# Reading an antibody interface on a YugN-like protein

The binder covers a patch of strands and adjoining loops on a YugN-like family protein from Paenibacillus, reaching to the end of the target's C-terminal helix. It is an antibody Fv, made of a heavy and a light variable domain. All structures here are computer models, and the binding effects are predicted from them rather than measured.

Target sequence: MIIENTGLNGVQSELFHLDESAEKLGFVRWQWEYYRATYDLKLEDKATNSEYFLRINTRAVEGKLESPHAVLAIEAVYIGRATFPHGMEYESPVPQPILNTATQRLQQLKQLLD

Starting design: VH: QVQLQESGPGLVKPSETLSLTCTVSGFSLSDNMFHWVRQAPGKGLEWLGVISSEGVDSYNTPFTSRLTISVDTSKNQFSLKLSSVTAADTAVYYCARRVDMGLDHWGQGTLVTVSS VL: EIVLTQSPDFQSVTPKEKVTITCRASQSIGSKLHWYQQKPDQSPKLLIKHGSKLESGIPSRFSGSGSGTDFTLTINSLEAEDAATYYCQQSRYWPATFGQGTKLEIK

Folding the sequences together gives this model.
């Protein structure tokens, strides 16, 4: 919801390739259903001792996430501040160093998925 | 060795439902993604939708309200139903298999004519 | 959705000549472009995946090049059997889309 115009929205990839590309960049896949997954990158701001998550939402457009040949499409990319105990909120401003890192990771991911 | 074969009625009346079956031989349905593509006479290719052997389906946006794709693994078949057809739905209908993001095997196609 | 525009729509060609067909995407699709050949009254046949990877059993006179928005299919020494309609298809963005086709006829 927070990050627009990444060039990632709508990009599709086989699960095995998306997992490999995202893992190289420090993302961790969270799978809640056979048809949806999020890829989260934790970013720490040492100045405020705060944590942020860069989150990529995906949907299965072919097959199930059990299959490495399933195809996931990226639906949205957003960043938010971690809240205690395990929440995330989007109203806090994101520090510029955190935004810079997130932007770099997203461009690297886009290139790996080419 | 690998073969896909479309079958179904060649003539369908307007407002009725077009029904087609694709029979697969030479490999199992498992871990394969099966697509439907159509081609109106003298026109280009139009992607309709996809189904997996587990029954996970996705449809091209213009067809989401009229198109149903299903699979019967016991018969090595997958099927297409397109409701409320008009003359614009007259086309050759192809089933195809996806490997590595390409459609590497195609059925021979079946012409369906929507005639009033 | 991604629009693929092929050029030319139609071309009369002479055997043994080099033929070039282009496909332009409305935005960058990386290398995720595939080429199909469709002979009259036949189903499409996959020639090339991922911009340049020649499929097994396809003659080496066919080649593909390009990335981003501009892609080319080349037939280095045209044979009479190459008279067909050629389609590009992108798989970078859902939904996958096809170009409008390029028809080659033999003079």

Binder residues carry H: or L: for the heavy or light chain, and target residues have no prefix. Numbering runs sequentially along each chain, without an antibody scheme. Each round mutates the current lead, initially the starting design, and is compared with it.

## Round 1: H:Ser52Asn + L:Gly30Gln

Does H:Ser52Asn + L:Gly30Gln hurt or help predicted binding?

Prediction: It hurts badly, and both mutations are dropped. H:Ser52 in CDR-H2 only grazes target Gly63, as L:Gly30 in CDR-L1 does Asp114. The variant cannot be placed reliably on the target. Both replacements are larger, so crowding is plausible, but neither can be blamed individually.

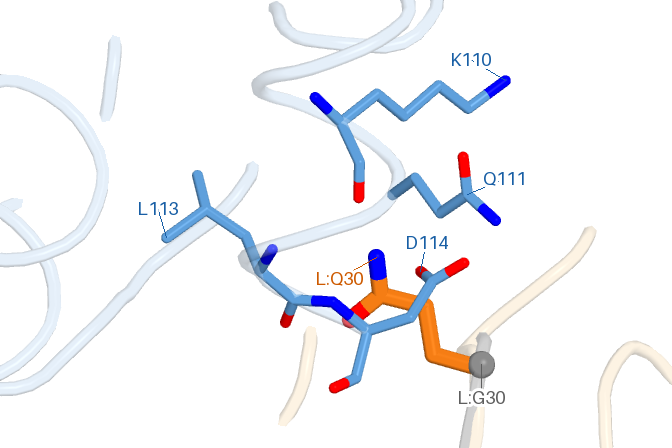
L:Gly30Gln is overlaid on the earlier pose, with the old residue gray, the new one orange, and target Lys110, Gln111, Leu113 and Asp114 blue. Each close-up shows one of several predicted models, with close polar atoms joined by dashes; only those that persist from model to model count as bonds in the text.

## Round 2: L:Lys32Tyr

Does L:Lys32Tyr reduce the modelled affinity?

Prediction: Yes, affinity seems to fall sharply, so lysine stays. This CDR-L1 residue makes marginal contact with Leu113 and Asp114 at the target's C-terminus. With tyrosine, no dependable binding arrangement emerges. A flexible, positive side chain may suit this acidic end better than a rigid ring.

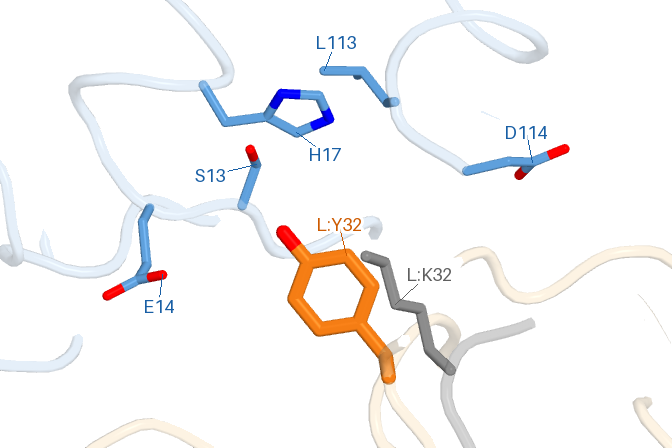
L:Lys32Tyr is shown with target Ser13, Glu14, His17, Leu113 and Asp114.

## Round 3: L:Ala96Thr

Which direction does predicted affinity move with L:Ala96Thr?

Prediction: Upward, and the variant becomes the current lead. Threonine adds a hydroxyl and a methyl group in CDR-L3, yet like alanine it only brushes target Gln12. The contacts do not explain the gain.

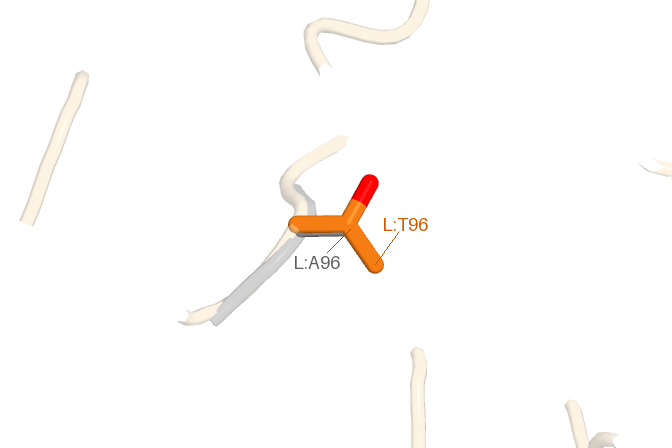
L:Ala96Thr is shown with no target residue near enough to draw.

## Round 4: H:Glu54Asp

Is H:Glu54Asp likely to hurt the modelled interaction?

Prediction: No, it probably stays about the same, and the current lead is kept. Glutamate in CDR-H2 lightly touches target Lys64. The shorter aspartate keeps the negative charge, rests against that loop residue and hydrogen-bonds to its backbone, without an evident net benefit.

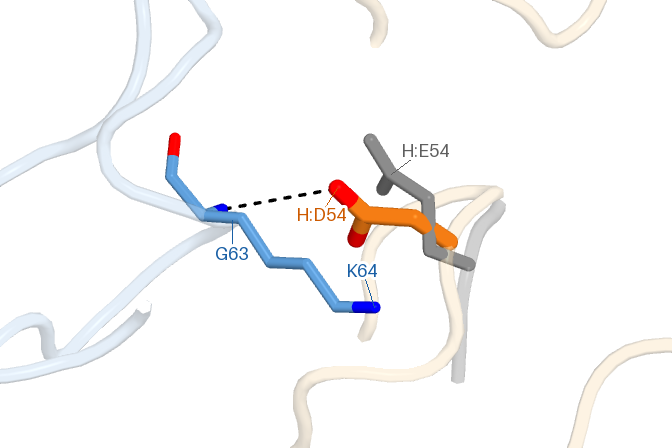
H:Glu54Asp appears beside target Gly63 and Lys64.

## Round 5: H:Met101Lys

If H:Met101Lys were made, would predicted binding suffer?

Prediction: Yes, severely, so methionine stays. From CDR-H3 it lies against the target strand residues Gln12, Glu14 and Val71. The lysine variant has no trustworthy pose. Although Glu14 might seem to invite a positive charge, the site probably favors an uncharged side chain that can cover Val71.

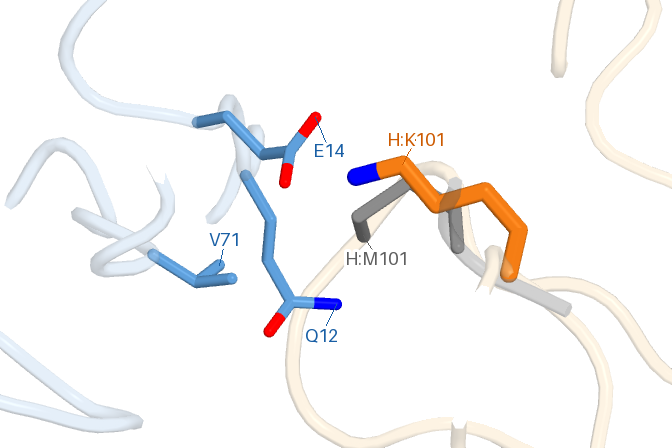
H:Met101Lys is shown with target Gln12, Glu14 and Val71.

## Round 6: L:Trp94Ser

Would you say L:Trp94Ser hurts or helps computed binding?

Prediction: It hurts greatly and is discarded. The CDR-L3 tryptophan presses on target Val61 and forms a backbone-to-backbone hydrogen bond with Gly10. Serine keeps that bond and touches Gln12, but loses Val61. This suggests that the broad ring supplies packing that a small polar group cannot replace.

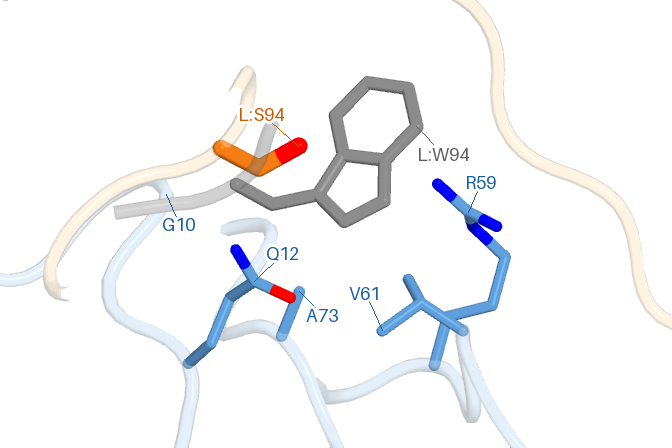
L:Trp94Ser appears with target Gly10, Gln12, Arg59, Val61 and Ala73.

## Round 7: H:Arg98Gln

Does H:Arg98Gln lower the expected affinity?

Prediction: Yes, it seems to drop steeply, and arginine is retained. This CDR-H3 residue forms salt bridges with target Glu14 and Glu62, packs against Glu62 and hydrogen-bonds to the His69 backbone. Glutamine leaves the binder's placement uncertain, probably because a shorter, neutral amide cannot balance two carboxylates.

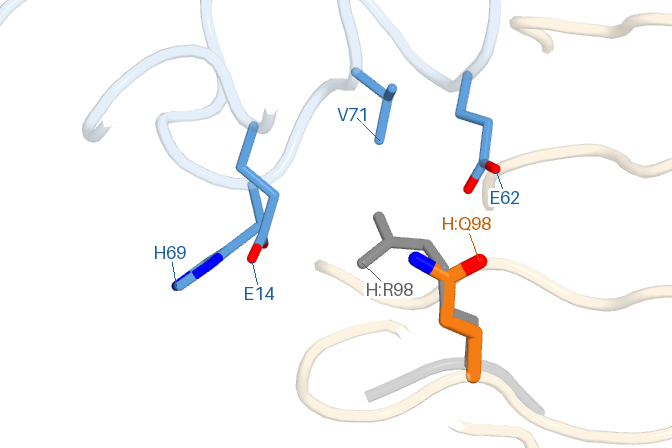
H:Arg98Gln is overlaid on the earlier pose with target Glu14, Glu62, His69 and Val71.

## Round 8: L:Arg92Leu

Is L:Arg92Leu likely to harm the predicted interaction?

Prediction: No, it should actually help, and it joins L:Ala96Thr in the current lead. The CDR-L3 arginine has a salt bridge to target Asp114 and hydrogen bonds to the Lys110 and Leu113 backbones. Leucine gives these up, keeping the packing against Val11 and the backbone pairing with Gln12. Lost contacts do not explain a gain, but a nonpolar side chain may be less costly to bury beside Val11.

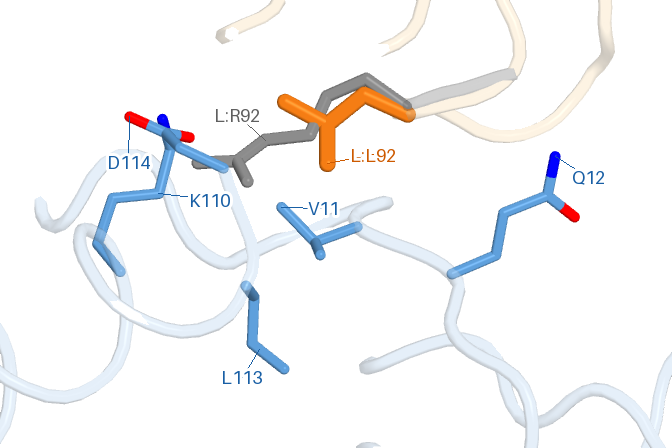
L:Arg92Leu is shown with target Val11, Gln12, Lys110, Leu113 and Asp114.

## Round 9: H:Glu54Asp

Which way does computed affinity move with H:Glu54Asp in this new background?

Prediction: Essentially nowhere, so glutamate remains. Both acids rest against target Lys64, and aspartate again adds a hydrogen bond to its backbone. That bond may simply replace one with water.

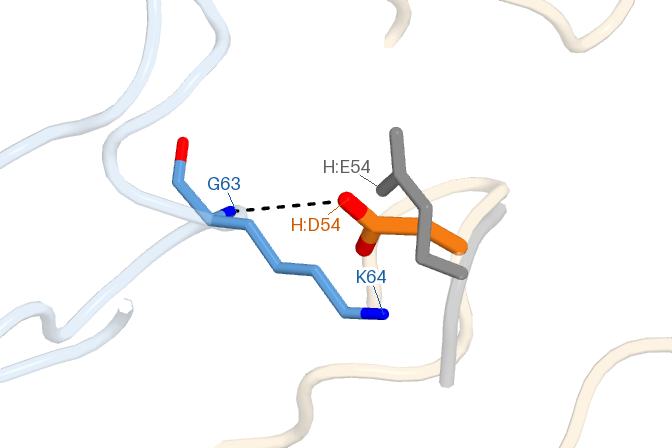
H:Glu54Asp is drawn with target Gly63 and Lys64.

## Round 10: L:Tyr93Gln

If L:Tyr93Gln were made, would modelled binding suffer?

Prediction: Yes, heavily, and tyrosine is kept. In CDR-L3 it lies over target Gly10 and Val11 and hydrogen-bonds to the Gly7 backbone. The glutamine variant finds no convincing fit. Glycine leaves the strand's backbone exposed, and a flat ring probably covers it better than a flexible amide.

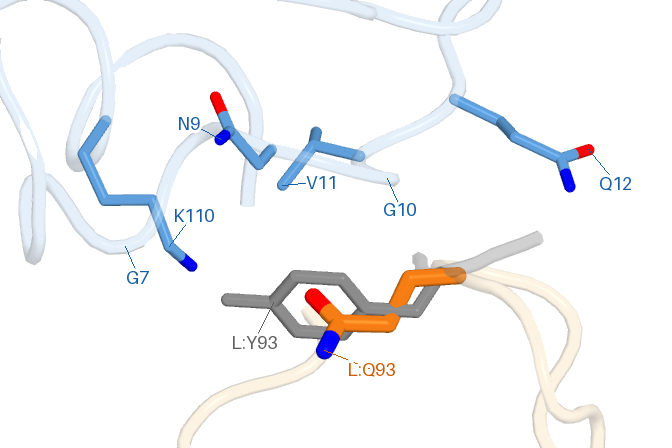
L:Tyr93Gln appears with target Gly7, Asn9, Gly10, Val11, Gln12 and Lys110.

## Round 11: H:Val56Thr + L:Thr96Tyr

Does H:Val56Thr + L:Thr96Tyr help or hurt predicted binding?

Prediction: It hurts badly, and neither mutation is kept. H:Val56 in CDR-H2 sits against target Tyr35, Gly63 and Lys64, while L:Thr96 just reaches Gln12. The double mutant cannot be positioned with confidence. Added polarity at the first site or bulk at the second could be responsible.

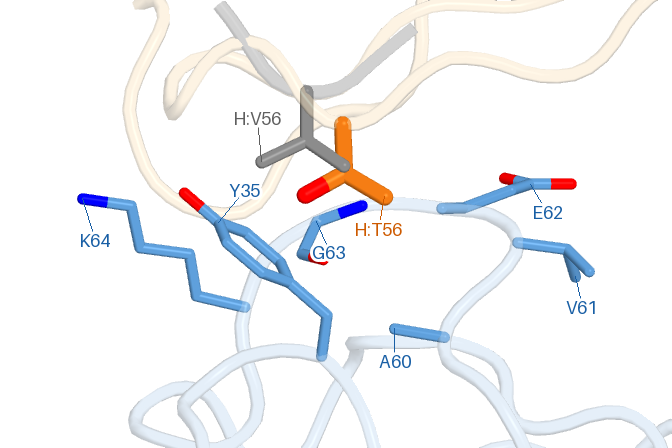
H:Val56Thr is overlaid on the earlier pose with target Tyr35 and Ala60 through Lys64.

## Round 12: H:Met33Ser + H:Gly102Val

Does H:Met33Ser + H:Gly102Val reduce the computed affinity?

Prediction: No, affinity seems to increase, and both mutations enter the current lead. H:Met33 in CDR-H1 leans on target Glu62 and Gly63, whereas serine touches Glu62 and hydrogen-bonds to it. Nearby, H:Ser52 gains a hydrogen bond to the Gly63 backbone, and H:Val56 gains contact with Glu62. Neither H:Gly102 nor its valine replacement in CDR-H3 contacts the target consistently. Serine may let the target settle closer, or valine may steady the binder's loop, but their contributions cannot be separated.

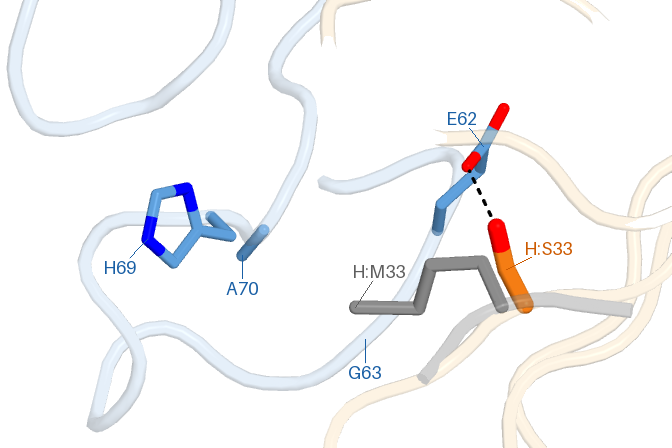
H:Met33Ser is shown with target Glu62, Gly63, His69 and Ala70.

## Round 13: H:Ser30Arg

Where does predicted affinity go with H:Ser30Arg?

Prediction: It stays about level, and serine remains. Neither residue makes lasting contact with the target from this CDR-H1 position, so the added charge probably finds no partner.

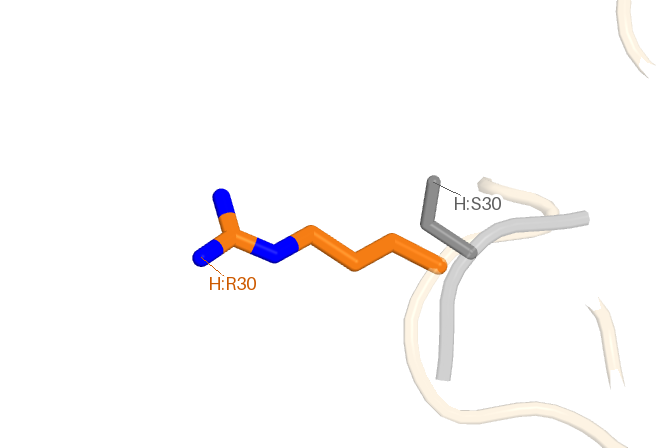
H:Ser30Arg is shown with no target residue within drawing range.

## Round 14: L:Ser28Gly + L:Lys32Arg

Is L:Ser28Gly + L:Lys32Arg likely to weaken the modelled interaction?

Prediction: No, it is probably much the same, and the pair is not carried forward. In CDR-L1, L:Ser28 skims target Lys110 and Asp114, while glycine skims only Lys110. L:Lys32 now rests on Asp114 and hydrogen-bonds to its backbone. Arginine keeps these contacts and adds hydrogen bonds to His17 and the Leu113 backbone. The preserved positive charge may matter more than the extra bonds, though the paired mutation could mask an effect.

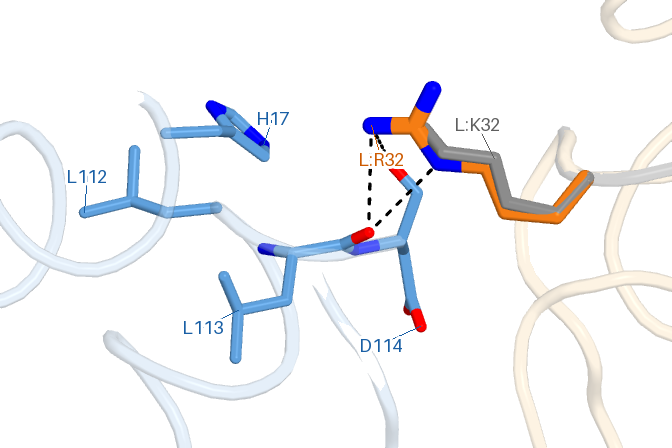
L:Lys32Arg appears with target His17, Leu112, Leu113 and Asp114.

## Round 15: L:Leu92Met

If L:Leu92Met were made, would predicted binding suffer?

Prediction: No, it would hold roughly steady, and leucine stays. Methionine keeps the contact with target Val11 and the backbone bond to Gln12, and also reaches Lys110, Leu113 and Asp114. Meanwhile L:Lys32 loses its hydrogen bond and packing with Asp114, so gains and losses may cancel.

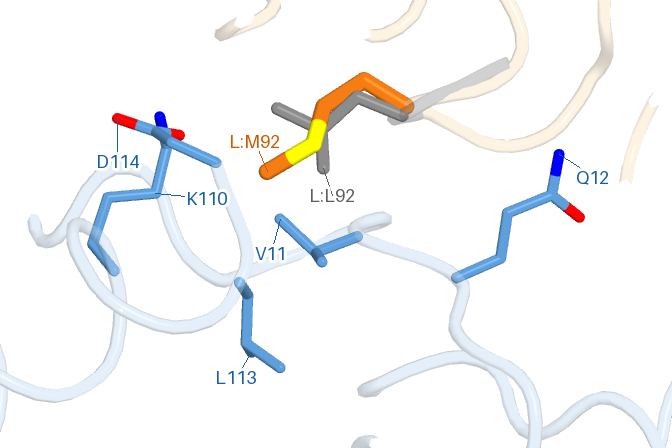
L:Leu92Met is drawn with target Val11, Gln12, Lys110, Leu113 and Asp114.

## The resulting design

The best design is the lead from round 12, carrying H:Met33Ser + H:Gly102Val + L:Arg92Leu + L:Ala96Thr. It is predicted to bind far better than the start, and its interface is modelled with confidence.

Final design: VH: QVQLQESGPGLVKPSETLSLTCTVSGFSLSDNSFHWVRQAPGKGLEWLGVISSEGVDSYNTPFTSRLTISVDTSKNQFSLKLSSVTAADTAVYYCARRVDMVLDHWGQGTLVTVSS VL: EIVLTQSPDFQSVTPKEKVTITCRASQSIGSKLHWYQQKPDQSPKLLIKHGSKLESGIPSRFSGSGSGTDFTLTINSLEAEDAATYYCQQSLYWPTTFGQGTKLEIK

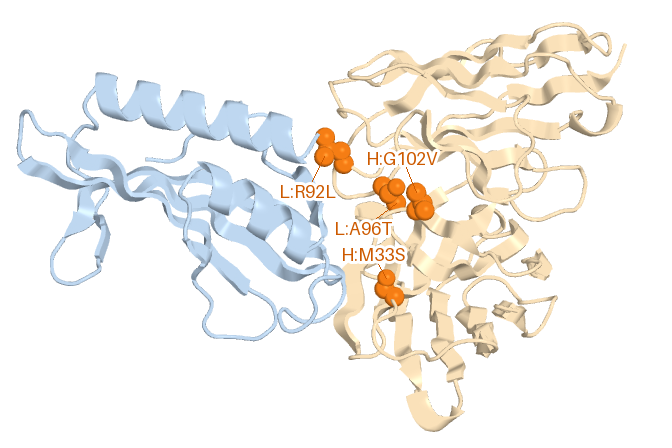
The whole final complex shows the target in pale blue and the binder in pale orange, with side chains that differ from the start as orange spheres.

## What this target wants from a binder

On the heavy chain, the predictions favor positive H:Arg98 between target Glu14 and Glu62, with uncharged H:Met101 against Val71. Small, polar H:Ser33, favored together with H:Val102, joins H:His35 in hydrogen-bonding to Glu62.

On the light chain, they favor a CDR-L3 whose backbone pairs with target Gly10 and Gln12, with aromatic L:Tyr93 and L:Trp94 covering the strands. Nonpolar leucine or methionine suits L:92 beside Val11, threonine is preferred to alanine at L:96, and a positive side chain appears to suit L:32 near Asp114.

The predictions argue against neutralizing H:Arg98, putting lysine at H:101, trading either CDR-L3 ring for a smaller polar group, or placing tyrosine at L:32. Extra hydrogen bonds at the target's loops, as with H:Glu54Asp, do not necessarily improve predicted binding.